Engineer: The target is a bacterial integron gene cassette protein: MILITRSFSKELTSFDSNTRFELITLISKHDRWLSKNFILLKEDGSLLIYKGYLNGKRVRVVVAKTRKGTYVPLEIFKKESRGGYNIRDDYYSPWPIERMEREIAGDLYETWEVES

The binder is a nanobody, numbered sequentially along its chain: QVQLVESGGGLAKPGGSLRLSCVATGTISSSATWGWYRQAPGKDRELVAEIRGDGRTNYADSVKGRFTISRDDAKNAVYLQMSDLKSEDTAVYYCNILEFVSNGRTTTIYIYWGQGTRVTVSS

Predicted starting complex, target first:
């Protein structure tokens, strides 16, 4: 199960529809198959925080995974647009997690369910 | 229930060609995305090519210019034309469908896989 917050959905609109498809595929492969493009950065409370690579590694995504196996994408950005190539290698900012928690509590999200 | 059946795999020489076919049973939305994936021994399954309902295609860098994906919605099928085959193309090739169905605030993502067809490229 994937929860798409309002803030993440807004960020996603600046990317083409192929990027959305790649994001779903990346998360789906991690859930079923090991993916080298989806790397654990840290554990933050009950959350596992992952970094993903899209579009030939030109696009990065940060995704939270809950203990129940729910994925919540936190941020998506072009690597070049954030200054310094290593700014996201150490994910220290609590802001995207706090924003996610507020929006989920406020019912500001849609659900993507993967069936097979 | 959707089932995918691949065919067209086999033995080829380097520089040769093969055409893979995948036929679906059941109803597939015209907006669905069809894909070909492959898995070589000891490697992860990787995307080879995909074709969206609007006709846009995406290819792995390793096959660009050599492979062509196409779809035929009337036959409920997708094809992979493989040309200029190389030994590194040796793998089991899997057909895949990814379908998005929205129902209010919930989008259900259906993922279907075939059982695979083997392609061997050797001199």
């Amino acid at each position: 199960m994937i929860l798409i917050t309002r803030s993440f959905s807004k960020e996603l609109t600046s990317f083409d529809s192929n990027t959305r498809f790649e994001l779903i595929t990346l998360i789906s492969k991690h859930d079923r198959w090991l993916s080298k493009n989806f790397i654990l950065l840290k554990e933050d409370g009950s959350l596992l925080i992952y970094k993903g690579y899209l579009n030939g590694k030109r696009v990065r995504v940060v995704v939270a995974k809950t203990r129940k196996g729910t994925y919540v994408p936190l941020e998506i950005f072009k690597k070049e647009s954030r200054g310094g190539y290593n700014i996201r290698d150490d994910y220290y900012s609590p802001w995207p997690i706090e924003r996610m928690e507020r929006e989920i509590a406020g019912d500001l999200y849609e659900t993507w369910e993967v069936e097979s | 229930q959707v089932q995918l059946v691949e065919s067209g795999g086999g033995l080829a020489k380097p520089g040769g060609s093969l055409r893979l076919s995948c036929v679906a049973t059941g109803t597939i939305s015209s907006s669905a995305t069809w894909g070909w994936y492959r898995q070589a021994p000891g490697k992860d399954r990787e995307l080879v090519a995909e074709i969206r309902g609007d006709g846009r295609t995406n290819y792995a860098d390793s096959v660009k210019g050599r492979f062509t994906i196409s779809r035929d919605d009337a036959k409920n099928a997708v094809y992979l034309q493989m040309s200029d085959l190389k030994s590194e193309d040796t793998a089991v090739y899997y057909c895949n469908i990814l379908e998005f169905v929205s129902n209010g605030r919930t989008t259900t993502i259906y993922i279907y896989w075939g059982q695979g067809t083997r392609v061997t490229v050797s001199s």

How does it sit on the target?

Analyst: It has no reliable placement. All structures and binding effects here are computed, not measured.

Engineer: How does a variant with N58->R in CDR2 and Y110->P in CDR3 stack up against the start?

Analyst: Behind it in predicted binding. Neither design settles on the target, so contacts cannot explain why.

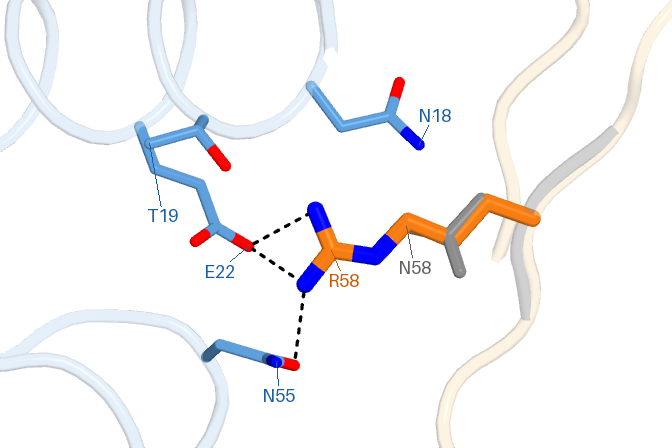
N58->R near target N18, T19, E22 and N55, old binder overlaid on the new pose, with the old side chain gray, the new orange and target residues blue. The close-ups each come from a single predicted structure, whose polar contacts are dashed; the description keeps to bonds found in a majority of the models.

Engineer: Do R105->F and Y110->F, both in CDR3, make it stickier?

Analyst: No, less sticky in the prediction. It gives up a positive charge and a hydroxyl, and its position stays uncertain.

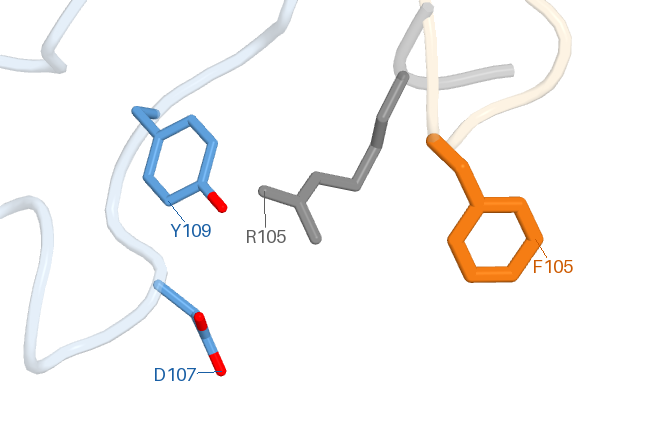
R105->F beside target D107 and Y109.

Engineer: Is the CDR3 variant with T107->H and I109->R a poorer binder?

Analyst: Yes, it is predicted to be poorer. Both side chains grow, and 109 gains a charge, but no dependable interface emerges.

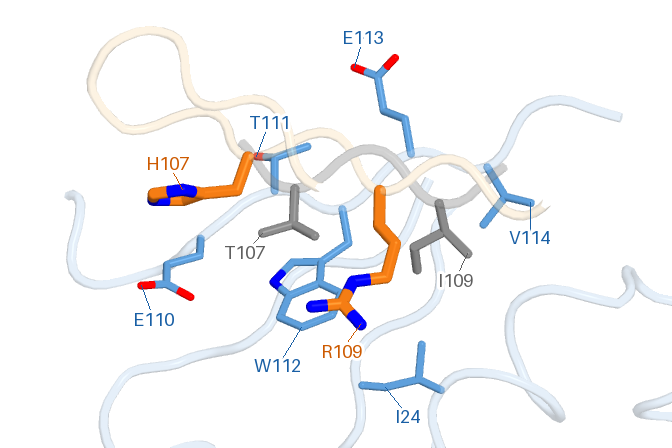
T107->H and I109->R with target I24 and E110 through V114.

Engineer: Could F100->L and I109->T, also in CDR3, weaken the interaction?

Analyst: Yes, they are expected to. Both reduce hydrophobic bulk, though the placement is too uncertain to connect that to the result.

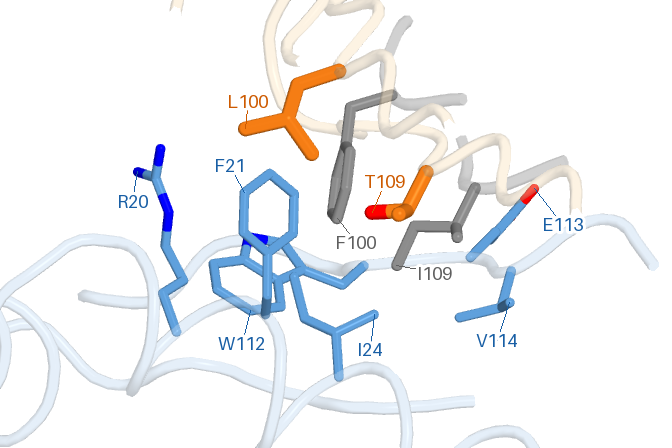
F100->L and I109->T with target R20, F21, I24 and W112 through V114.

Engineer: How do L98->P and R105->E in CDR3 compare?

Analyst: They trail the start in modelled binding. Proline restricts the backbone and glutamate reverses a charge, but there are no trustworthy contacts to interpret.

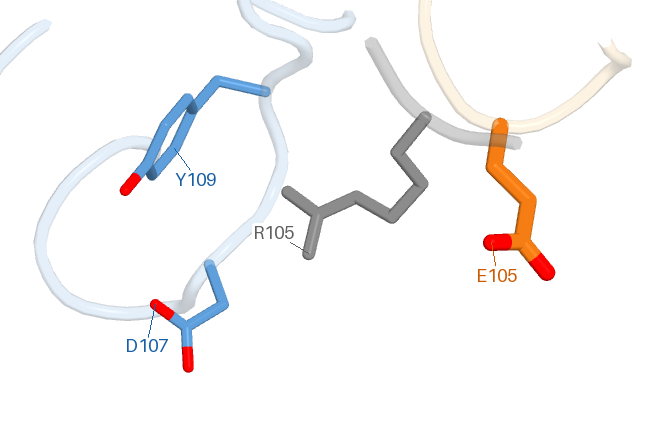
R105->E beside target D107 and Y109.

Engineer: Does E50->F in CDR2, together with Y110->Q, add stickiness?

Analyst: No, predicted binding falls. One aromatic ring arrives and another leaves, and the binder still finds no clear site.

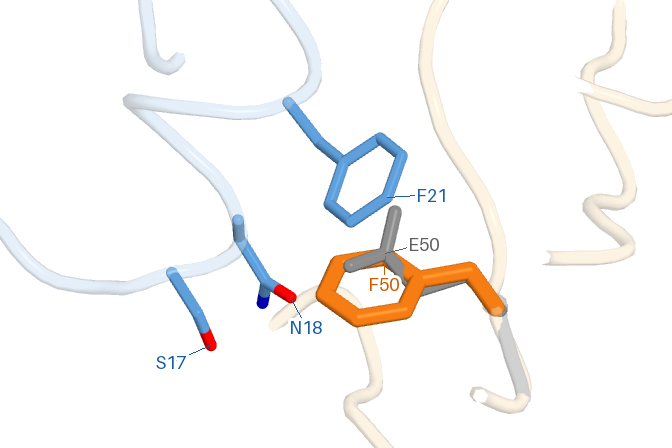
E50->F near target S17, N18 and F21, old binder overlaid on the new pose.

Engineer: Do T107->N and I109->Y give a poorer binder?

Analyst: Yes, poorer as computed, again without a settled arrangement to explain it. The start remains the best design so far.

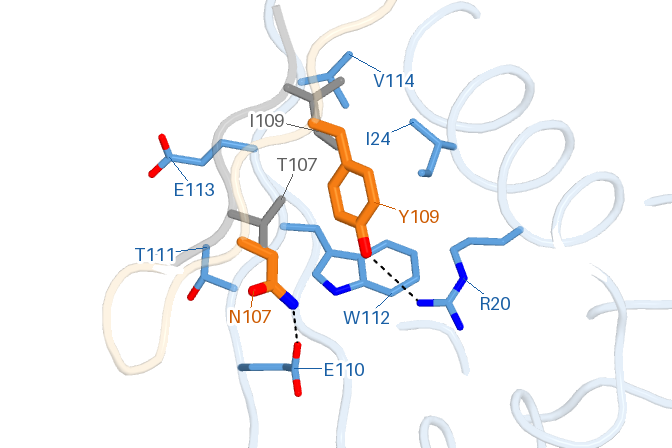
T107->N and I109->Y with target R20, I24 and E110 through V114.

Engineer: Could T107->V and Y110->R weaken the interaction?

Analyst: Unlikely; they are predicted to strengthen it. CDR3 now takes a definite position along a target strand. Binder V107 rests against target E110 and W112 and forms backbone hydrogen bonds with target T111 and E113. Binder R110 makes a salt bridge with target E115.

Valine favors extended backbones and arginine complements an acidic strand, so either could help. Both carry forward in the best design so far.

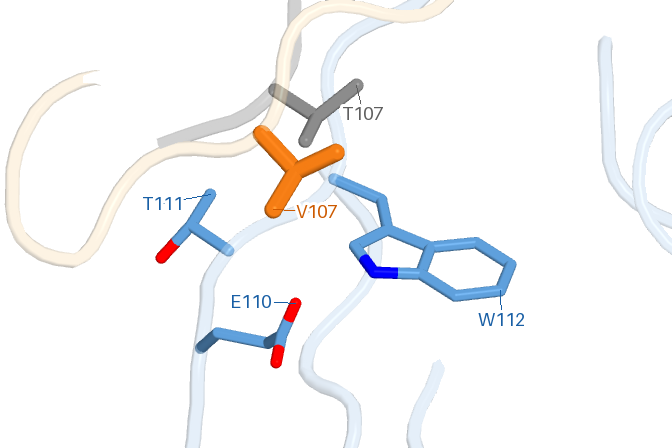
T107->V with target E110, T111 and W112.

Engineer: How does adding T108->V and I109->T in CDR3 stack up against that?

Analyst: Far behind in predicted binding, and the defined placement is lost. Binder T108 previously touched target E115, while binder I109 nestled against target I24, W112 and V114 and paired its backbone with E113 and E115. A smaller, polar threonine plausibly suits that hydrophobic patch poorly, though the substitution at 108 may contribute.

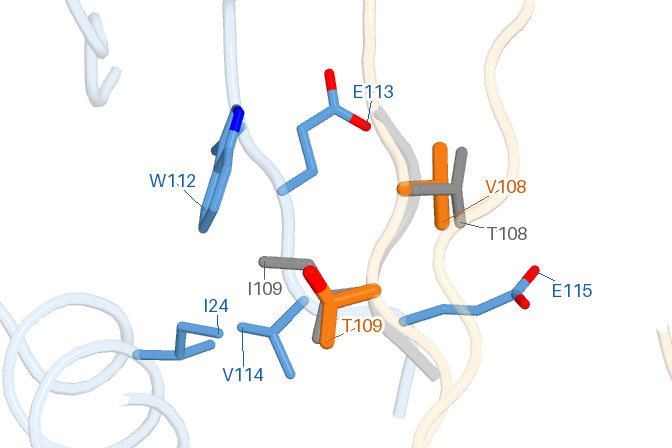
T108->V and I109->T with target I24 and W112 through E115.

Engineer: Do F100->L and I111->L in CDR3 make it stickier?

Analyst: Yes, much stickier by prediction. Binder L100 keeps phenylalanine's contact with target W112 but loses I24. Binder L111 meets target F21, as isoleucine did.

Other contacts rearrange. Binder framework Y37 gains hydrogen bonds to target D16 and the N18 backbone. Binder L47 leaves target N18, binder E50 stops pressing against target S17, and binder N58 loses its hydrogen bond to target D16. The leucines may let the body seat better, though neither can be credited alone. Both join the best design so far.

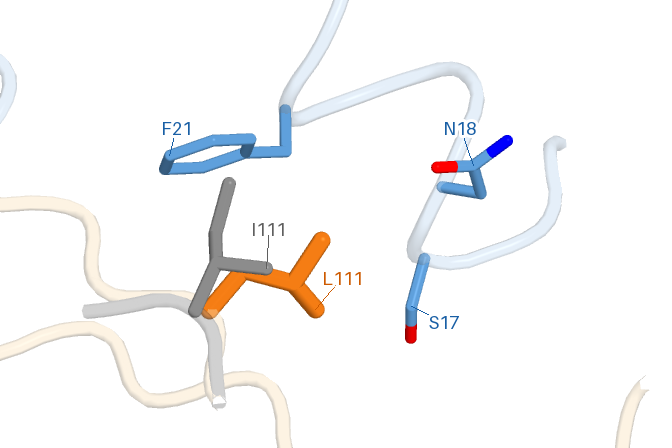
I111->L near target S17, N18 and F21, old binder overlaid on the new pose.

Engineer: Is the CDR3 variant with R105->W and T106->P a poorer binder?

Analyst: Yes, far poorer in the model, with no reliable placement left. Binder R105 had a salt bridge to target D107, a hydrogen bond to target Y109 and backbone pairing with target T111. Binder T106 touched target E113. Tryptophan cannot supply the salt bridge, and proline may distort the paired strand.

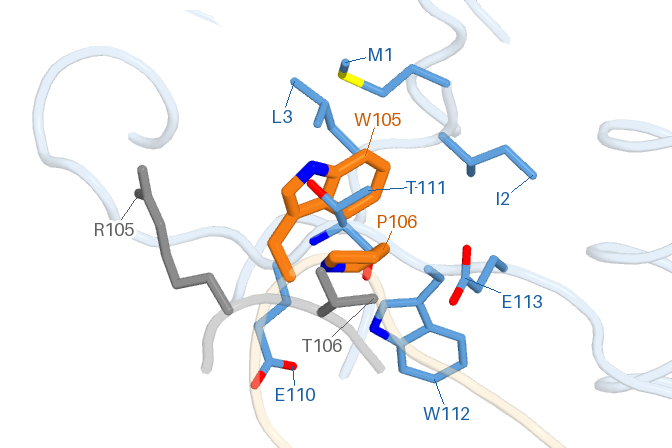
R105->W and T106->P overlaid on the earlier pose, with target M1 through L3 and E110 through E113.

Engineer: Could R56->S in CDR2, with T108->I, weaken the interaction?

Analyst: Unlikely; predicted binding stays similar. Binder position 56 has no lasting target contact either way. Binder I108 still touches target E115 but lacks threonine's hydrogen bond to target E113, suggesting that bond is dispensable. Neither substitution is kept.

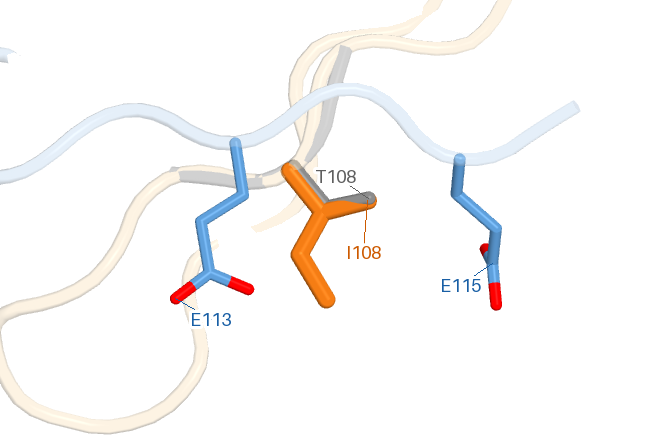
T108->I with target E113 and E115.

Engineer: Where do G53->D and N58->K in CDR2 stand against the best design so far?

Analyst: Roughly level in computed binding, and they are not retained. Binder position 53 makes no steady contact before or after. Binder K58, unlike the asparagine, hydrogen bonds to the target S14 backbone, but it also approaches target K78. Repulsion between the lysines may offset the new bond.

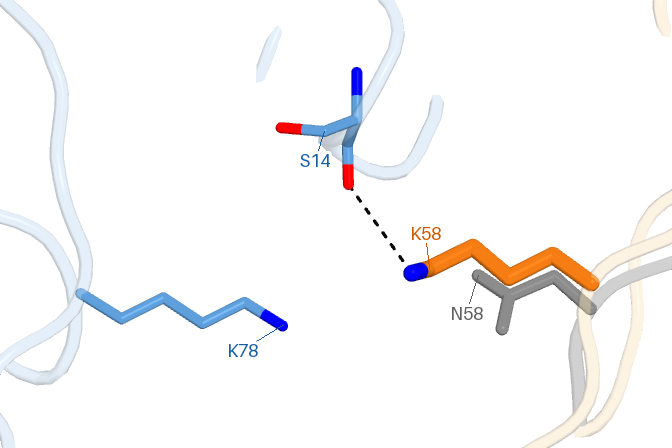
N58->K with target S14 and K78.

Engineer: Do V107->N and R110->K make it stickier?

Analyst: No, it is predicted to be far less sticky. Binder N107 retains the backbone pairing and the target W112 contact, and hydrogen bonds to target E110. Binder K110, however, only grazes target E115, losing arginine's salt bridge.

The binder shifts, gaining contacts such as its T33 against target F21, while its Y37 loses target D16 and N18. Keeping the positive charge evidently does not guarantee the salt bridge, although either substitution could drive the shift.

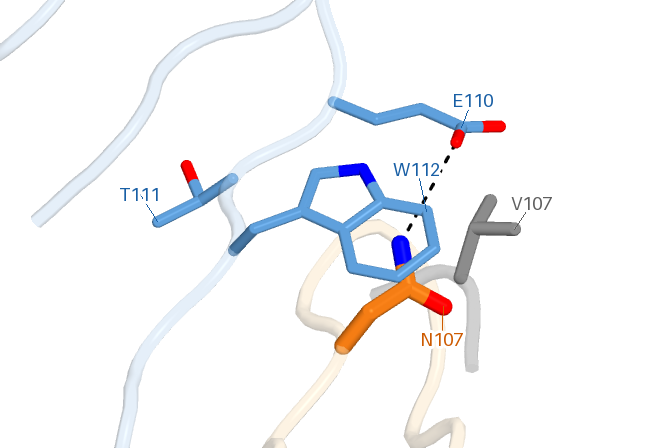
V107->N with target E110, T111 and W112.

Engineer: Do R105->K and I109->T yield a poorer binder?

Analyst: Yes, a much poorer one in the prediction. Binder K105 preserves the salt bridge to target D107 and much the same contacts. Binder T109 keeps its backbone pairing and target F21, and picks up W112, but loses I24 and V114. That lost hydrophobic contact is the likelier cause: every variant with threonine here fares worse, though always alongside another substitution.

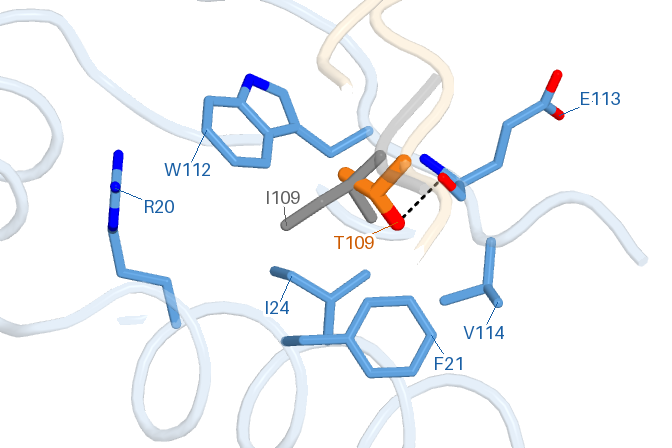
I109->T with target R20, F21, I24 and W112 through V114.

Engineer: Could T106->S and L111->Y weaken the interaction?

Analyst: Yes, they are expected to weaken it greatly, and the binder's position becomes uncertain. Binder T106 lay against target E113, and binder L111 against target F21. Tyrosine may be too bulky there, while serine is less inclined than threonine to form a strand.

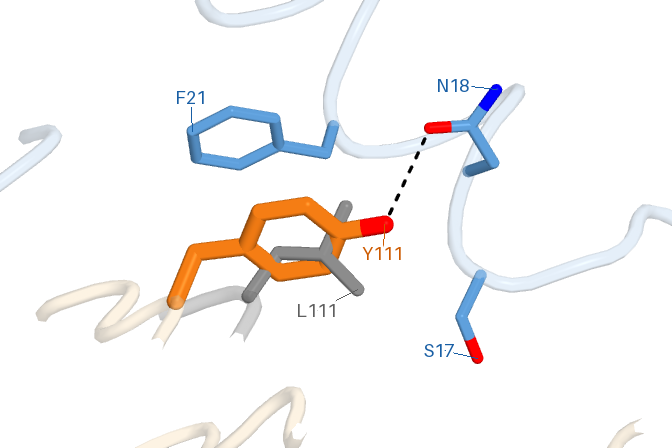
L111->Y near target S17, N18 and F21.

Engineer: How does the variant with E50->F and R110->K stack up?

Analyst: Far behind in predicted binding, with no dependable docking. Binder E50 touched target D16 and hydrogen bonded to both the side chain and backbone of target S17, bonds a phenyl ring cannot make. The arginine that bridged to target E115 also goes, so either loss could matter.

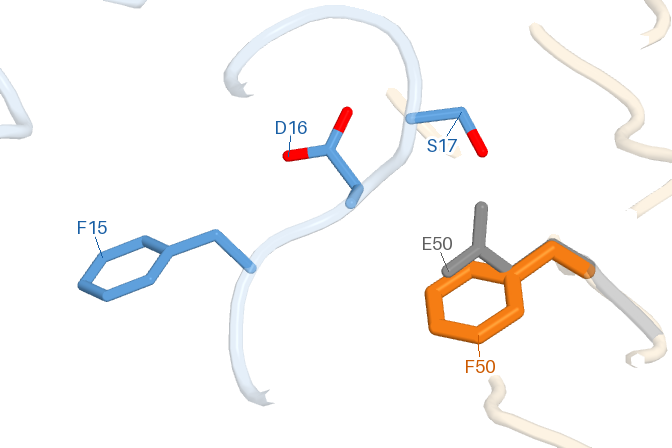
E50->F overlaid on the earlier pose, with target F15, D16 and S17.

Engineer: Which design is best overall?

Analyst: The one with F100->L, T107->V, Y110->R and I111->L. Its predicted binding is far better than the start's, with moderate confidence in the interface. Its sequence is: QVQLVESGGGLAKPGGSLRLSCVATGTISSSATWGWYRQAPGKDRELVAEIRGDGRTNYADSVKGRFTISRDDAKNAVYLQMSDLKSEDTAVYYCNILELVSNGRTVTIRLYWGQGTRVTVSS

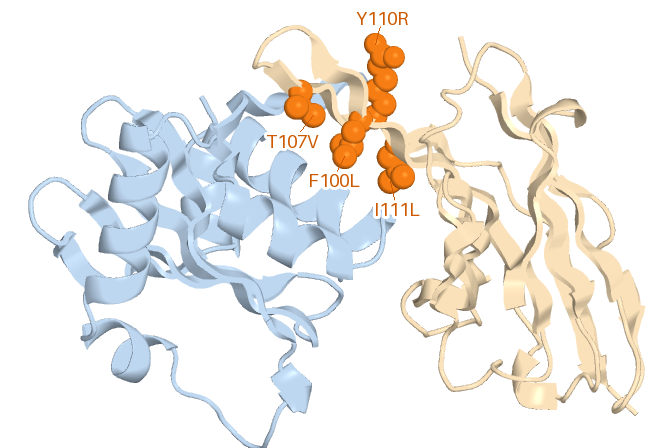
The final complex, target pale blue and binder pale orange, with side chains that differ from the start as orange spheres.

Engineer: What does this target want from a binder?

Analyst: The predictions favor an extended CDR3 whose backbone, at binder positions 105, 107 and 109, pairs with target T111, E113 and E115. Arginines at binder 105 and 110 meet target D107 and E115 at either end. Aliphatic side chains, binder L98, L100, V107, I109 and L111, cover the hydrophobic patch of target F21, I24, W112 and V114. Binder Y37 and E50 supply hydrogen bonds around target D16, S17 and N18.

Binder positions 53, 56, 58 and 108 look more tolerant. On the evidence of paired substitutions, the predictions disfavor proline in the pairing strand, a polar residue at binder 109, lysine at 110, and aromatic rings at 50, 105 or 111.